# Designing a minibinder against a Cucumis histidine-containing phosphotransfer protein

Target sequence: MSAAASSSSSHSQPPRSQQQMIHKFIDALRQQGFLDDDFNNRRTAPGHLDSLVTFCVESEPKLEIIQKSLEGEHLDFRTAISTAEMIRSAAARVGGSRVASACIALQEHLNNNNLNGSKEAYKKLSWEYYVIRDSFHHMLQAEKTVEV

Starting binder: SDIEEARRLLRRFYDILFNNGDDPDSREEIVDLIEEIAAAIRRIARDDPDAADDLLRELRSFAKSVRTEPPMALMKRFARIRIKIYWLLLAVD

A model of the two together, with the target as the first chain:
């Protein structure tokens, strides 16, 4: 109502509830395995937010490379394996444990020459990546509203 | 609870989309699930309906595209919408 007018101009106040929401969101992601247990420790390091952006910018084109390696007339499992390893390593560095595990599963199918299993594992990897990408984007957006 | 129901519906959505996302009958089931998710969200946000307006609009748009979009596009949209739903559920709890 009208009495809360100065309180309802909450965009001029530090969003304490926003900070609590970011914490709850990260904890929920950790419970589901999307983030590893060390993710919160990495958050205190300088450049943490930039590393999340770098992970997304570098990993997304690599997903395209893997997809093309599994489609055309000339399958290229070697490229798919090496590209998946790059994503696995980057995901491990930012704490994206489901993405890292999905990369390992894809590499296992590729090493066994299992094309259908590889395509299913790629679909799983794509899902895990888009969930964590959109999660990181949501976190980054929420962190920046605290500055305003 | 409505929150547990929403989580169950999201898990079912994922299972159908990932296991049978190309099948037309499965796509009709996904449309039905979107309607059930929307209903659960309306109940969860009953005391503050404006909080869910944008999300519900997004779900209606998603339902319209389910029958025609490639499975990968559906997965990308589902991932984004899932994050928004999950955020809402955490805010209510």
């Amino acid at each position: 109502m009208s009495a809360a007018a100065s309180s309802s101009s909450s965009h001029s106040q530090p969003p304490r509830s926003q900070q609590q929401m970011i914490h709850k969101f990260i904890d929920a992601l950790r419970q589901q395995g999307f983030l590893d247990d060390d993710f919160n420790n990495r958050r205190t390091a300088p450049g943490h937010l930039d590393s999340l952006v770098t992970f997304c910018v570098e990993s997304e084109p690599k997903l395209e490379i893997i997809q093309k390696s599994l489609e055309g007339e000339h399958l290229d499992f070697r490229t798919a394996i090496s590209t998946a390893e790059m994503i696995r390593s980057a995901a491990a560095r930012v704490g994206g444990s489901r993405v890292a595990s999905a990369c390992i599963a894809l590499q296992e199918h590729l090493n066994n020459n299992n094309l259908n299993g590889s395509k299913e594992a790629y679909k799983k990897l794509s899902w895990e990546y888009y969930v964590i990408r959109d999660s990181f984007h949501h976190m980054l957006q929420a962190e920046k509203t605290v500055e305003v | 609870s409505d929150i547990e129901e929403a989580r169950r519906l999201l898990r079912r959505f994922y299972d159908i989309l990932f296991n049978n996302g190309d099948d037309p009958d499965s796509r009709e089931e996904i449309v039905d699930l979107i309607e059930e998710i929307a209903a659960a969200i309306r109940r969860i946000a009953r005391d503050d309906p404006d909080a869910a307006d944008d999300l519900l609009r997004e779900l209606r748009s998603f339902a319209k595209s389910v029958r025609t979009e490639p499975p990968m596009a559906l997965m990308k949209r589902f991932a984004r919408i899932r994050i928004k739903i999950y955020w809402l559920l955490l805010a209510v709890d």

All structures and binding effects here are computed predictions, not measurements.

## Mutant 1

Problem: What does Y14I + R82Y do to the starting binder?

Solution: It gives a predicted gain and becomes the parent sequence. In binder helix 1, I14 keeps the contact with target W127. In helix 4, Y82 gives up arginine's hydrogen bond to target Q32 but touches V131 as well as W127, a nonpolar patch that plausibly suits a ring. Binder K76 also gains a salt bridge to target E60. Neither swap can be credited alone.

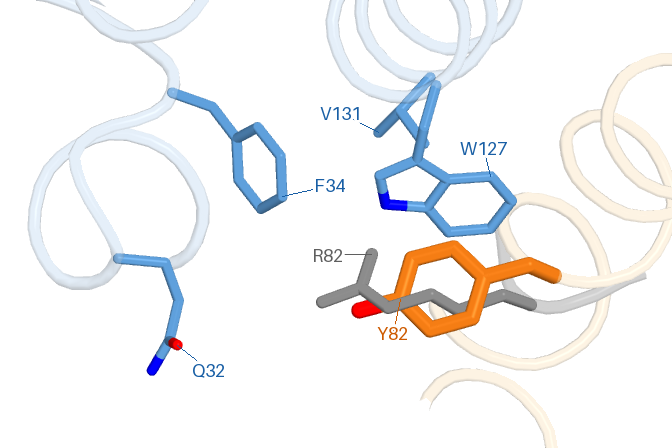
R82Y near target Q32, F34, W127 and V131, with the old side chain gray, the new one orange and target residues blue. Here and below, any dashes link polar atoms that lie close in one sampled model; only those that persist from model to model count as bonds in the text.

## Mutant 2

Problem: How does I14L + L90F fare?

Solution: It is predicted to bind much more weakly, so the parent stays. L14 still meets target W127. In helix 4, F90 keeps target A28 but loses leucine's contact with F25 and backbone hydrogen bond to K24. The ring may fit poorly, though L14 could also contribute.

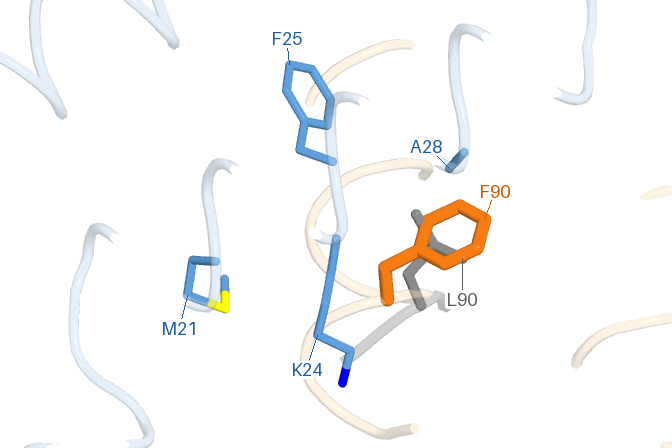
L90F with target M21, K24, F25 and A28.

## Mutant 3

Problem: What follows from I83L + W87F in helix 4?

Solution: The result is a large predicted loss, and both swaps are dropped. In the parent, I83 touches target D134, S135 and H138, while W87 spans M21, I22, F25, H138 and A142. The mutant cannot be placed reliably on the target, so contacts offer no explanation.

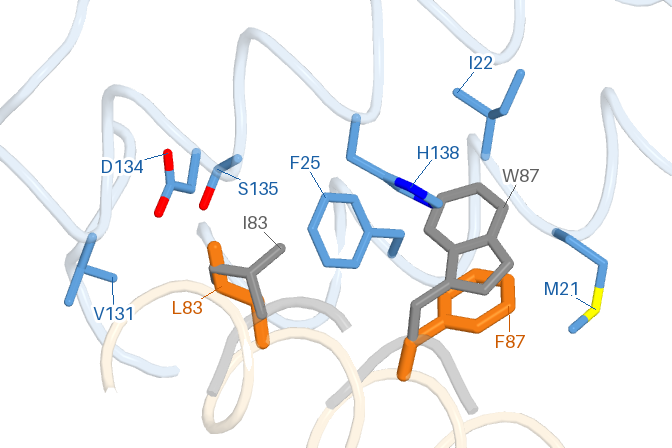
I83L + W87F with target M21, F25, D134 and H138.

## Mutant 4

Problem: What is the effect of M72S + A79S in helix 4?

Solution: Predicted binding is about the same, and the parent is retained. S72 loses methionine's contact with target K123. S79 fits against target W127, Y130 and V131 as alanine does, adding a hydrogen bond to D134, while binder K76 loses its salt bridge. These changes may offset one another.

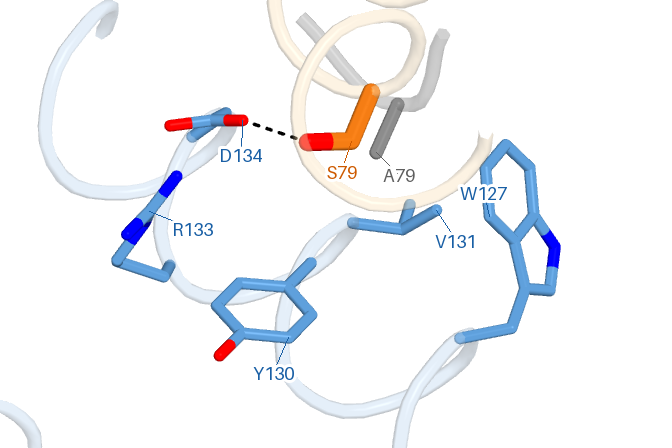
A79S with target W127, Y130, V131 and D134.

## Mutant 5

Problem: What happens with A79H?

Solution: The mutant is predicted to bind far worse and is set aside. No dependable binding arrangement emerges. Alanine nestles against target W127, Y130 and V131, so a histidine ring probably needs more room than exists.

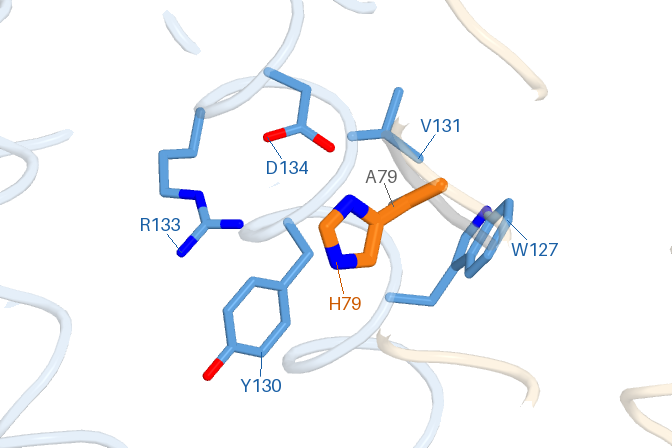
A79H with target W127, Y130 and V131.

## Mutant 6

Problem: How does I83Q + Y86L in helix 4 compare with the parent?

Solution: A large predicted loss leaves the parent in place. Polar Q83 trades target H138 for F25. L86 keeps target F25 and A28 but loses L29 and, lacking tyrosine's hydroxyl, the hydrogen bond to the A28 backbone. Either swap could be responsible.

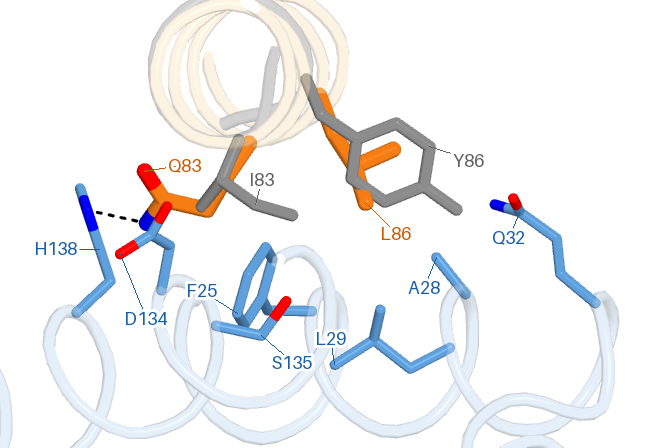
I83Q + Y86L with target F25, A28, L29 and H138.

## Mutant 7

Problem: What does I14K + Y82P do?

Solution: It is predicted to bind far more weakly and is not kept. K14 still reaches target W127, but brings a charge to an aromatic surface. P82 loses tyrosine's contacts with target W127 and V131. Proline also lacks the backbone NH that helices rely on and may distort helix 4, although its effect is not isolated.

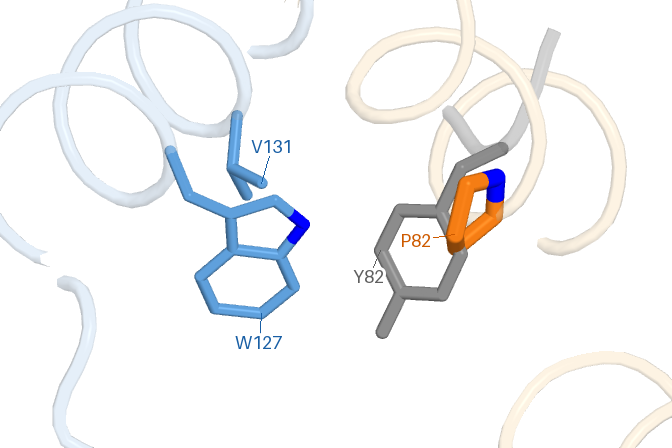
Y82P with target W127 and V131.

## Mutant 8

Problem: How does W87N fare?

Solution: This swap brings a large predicted loss and is discarded. Asparagine hydrogen-bonds to target H138 but abandons M21, I22, F25 and A142. One polar bond apparently cannot replace nonpolar contact with this mostly hydrophobic patch.

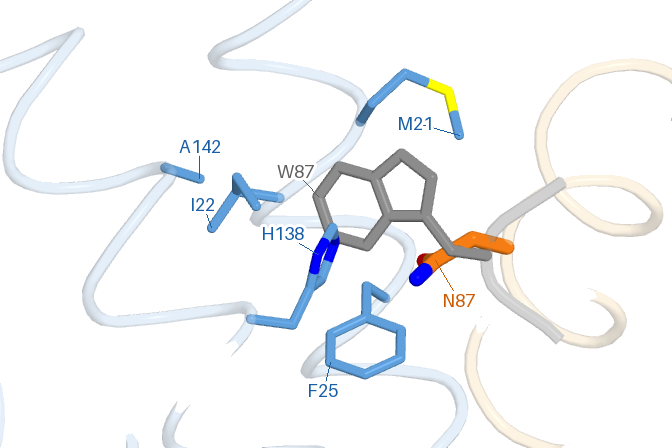
W87N with target M21, I22, F25, H138 and A142.

## Mutant 9

Problem: What comes of F18L in helix 1?

Solution: The mutant is predicted to bind more tightly and becomes the parent sequence. Like phenylalanine, L18 rests against target K124 and W127 and makes a backbone hydrogen bond to K123. Leucine may fit more comfortably, but the unchanged contacts do not explain the gain.

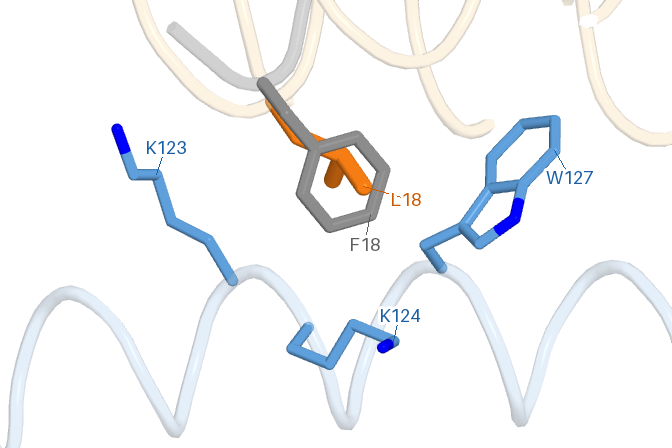
F18L with target K123, K124 and W127.

## Mutant 10

Problem: What is the effect of M75I + R80K in helix 4?

Solution: There is a predicted gain, and both swaps carry forward. I75 keeps methionine's contacts with target K123 and W127 and adds S126. K80 retains the backbone hydrogen bond to target D134 but no longer rests against it. The stiffer, branched isoleucine may fit more snugly, though the swaps are not tested separately.

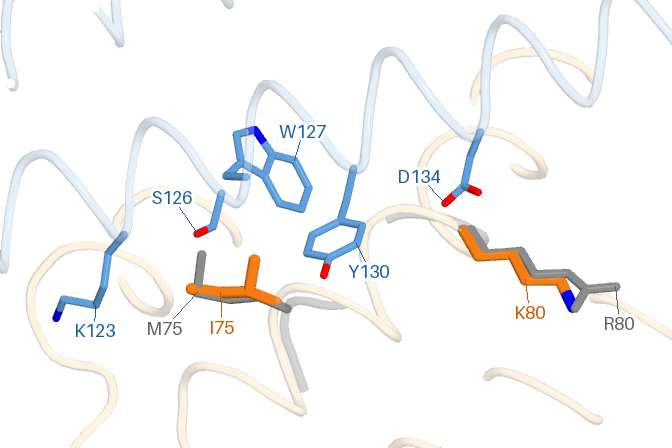
M75I + R80K with target K123, S126, W127 and D134.

## Mutant 11

Problem: What happens with A79E + I83V?

Solution: The pair is predicted to bind much worse, so the parent stands. E79 forms a salt bridge with target R133, but loses V131 and sits near the like charge of D134. The shorter V83 loses target S135, and binder K80 loses its hydrogen bond. Crowding and repulsion at position 79 are plausible causes, though V83 may contribute.

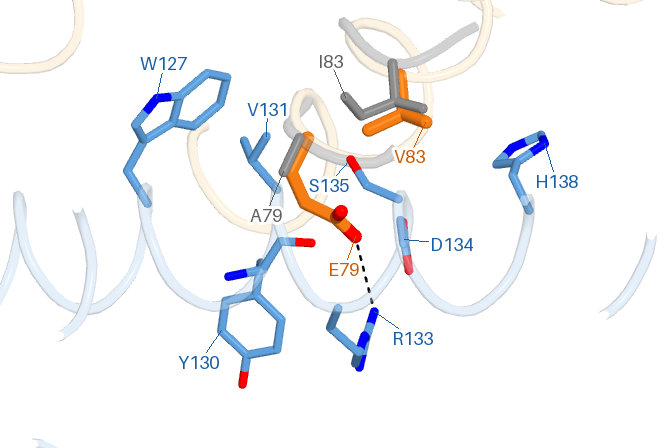
A79E + I83V with target V131, R133, D134 and S135.

## Mutant 12

Problem: How does N19D in helix 1 compare?

Solution: Predicted binding is essentially unchanged, and N19 stays. Asparagine only grazes target K124, and aspartate makes no lasting contact. The position seems too peripheral for the new charge to matter.

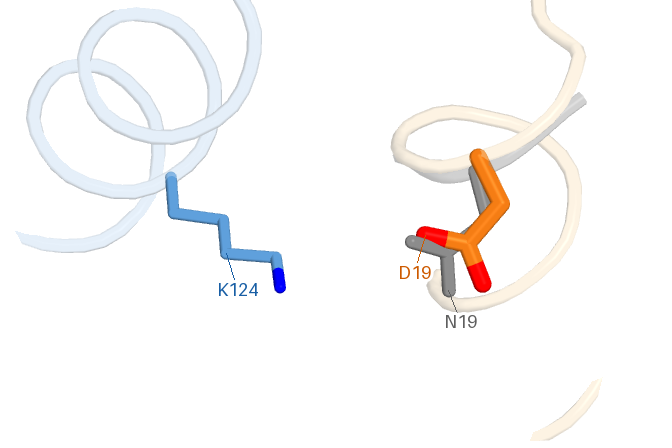
N19D with target K124.

## Mutant 13

Problem: What does L90W do?

Solution: It causes a large predicted loss and is dropped. Leucine touches target M21, F25 and A28 and makes a backbone hydrogen bond to K24, whereas tryptophan keeps only A28. This echoes F90 and suggests that the site accommodates aromatic rings poorly.

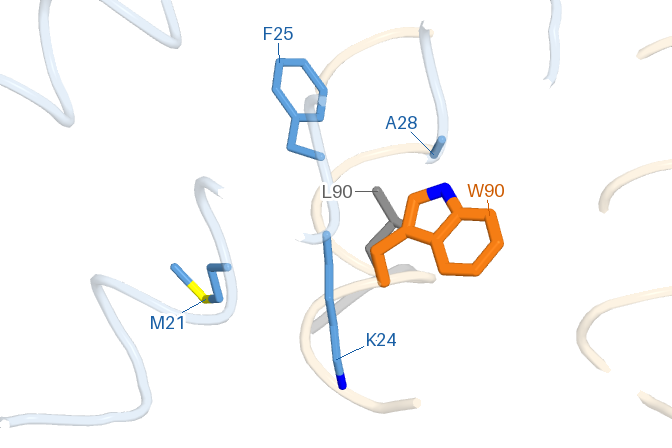
L90W with target M21, K24, F25 and A28.

## Mutant 14

Problem: What follows from P71I + W87V in helix 4?

Solution: The mutant is predicted to bind better and becomes the parent sequence. I71 reaches target K123, where proline has no stable contact. V87 gives up target M21 and A142 but, unlike N87, keeps F25 alongside H138. A small nonpolar residue may suffice here, although I71 could be compensating for a cost.

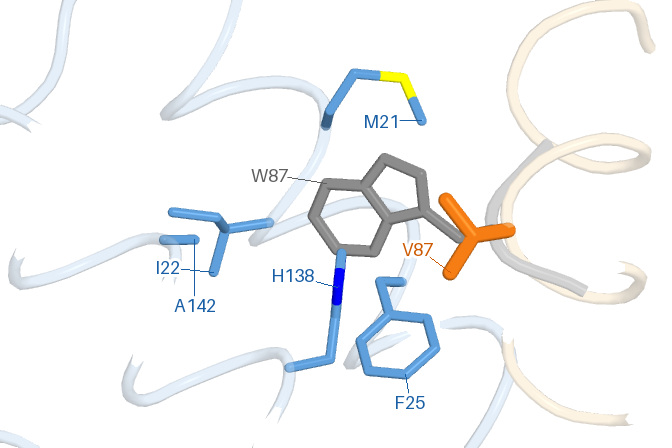
W87V with target M21, F25, H138 and A142.

## Mutant 15

Problem: How does I14W + L18V fare?

Solution: It is predicted to bind more weakly, and the parent is kept. W14 still touches target W127, while the shorter V18 shifts from W127 to K124. Binder K76 loses its salt bridge to target E60. Poorer fit around W127 may be the cause, but either swap could produce it.

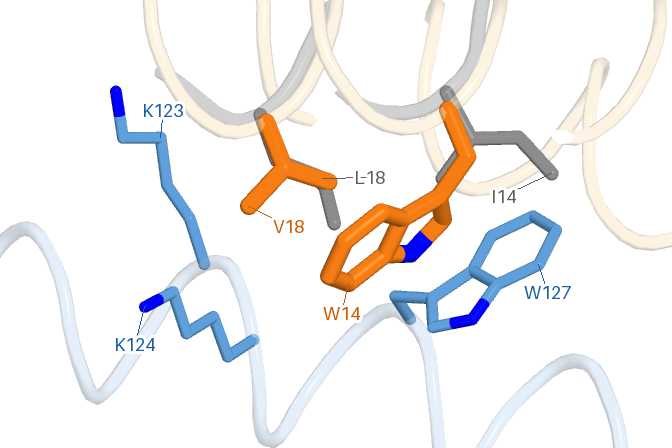
I14W + L18V with target K123, K124 and W127.

## The overall best design

Mutant 14 is the best, carrying Y14I + F18L + P71I + M75I + R80K + R82Y + W87V. It is predicted to bind far better than the starting binder, with a confidently modelled interface.

Final binder: SDIEEARRLLRRFIDILLNNGDDPDSREEIVDLIEEIAAAIRRIARDDPDAADDLLRELRSFAKSVRTEPIMALIKRFAKIYIKIYVLLLAVD

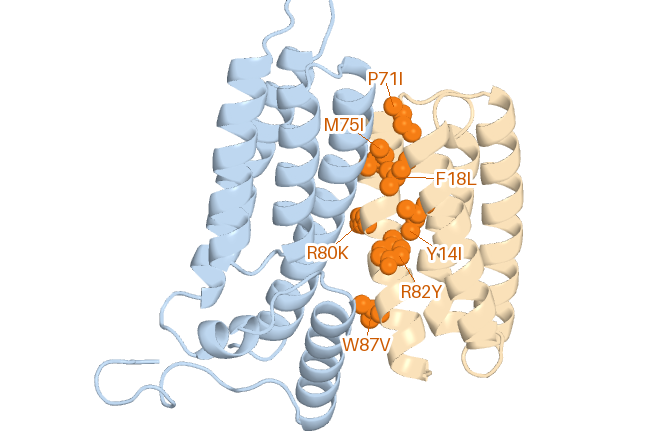
The final complex, with the target pale blue, the binder pale orange and side chains that differ from the start as orange spheres.

## What this target wants

The predictions favor a nonpolar cluster around target W127, supplied by binder I14, L18, I75, F78, A79 and Y82, with I71 and M72 beside target K123. Position 79 should stay small: alanine or perhaps serine, rather than histidine or glutamate.

Around target F25 and A28, they favor leucine at binder position 90, a nonpolar residue such as valine at 87, and tyrosine at 86, which hydrogen-bonds to target A28 and Q32. Binder K76 pairs with target E60, while K80 and I83 meet D134. Every replacement of I83 comes with a large predicted loss, though always alongside another swap.

The predictions argue against aromatic rings at binder position 90, asparagine at 87 and probably proline at 82. A new hydrogen bond or salt bridge appears to be a poor trade when it costs nonpolar fit.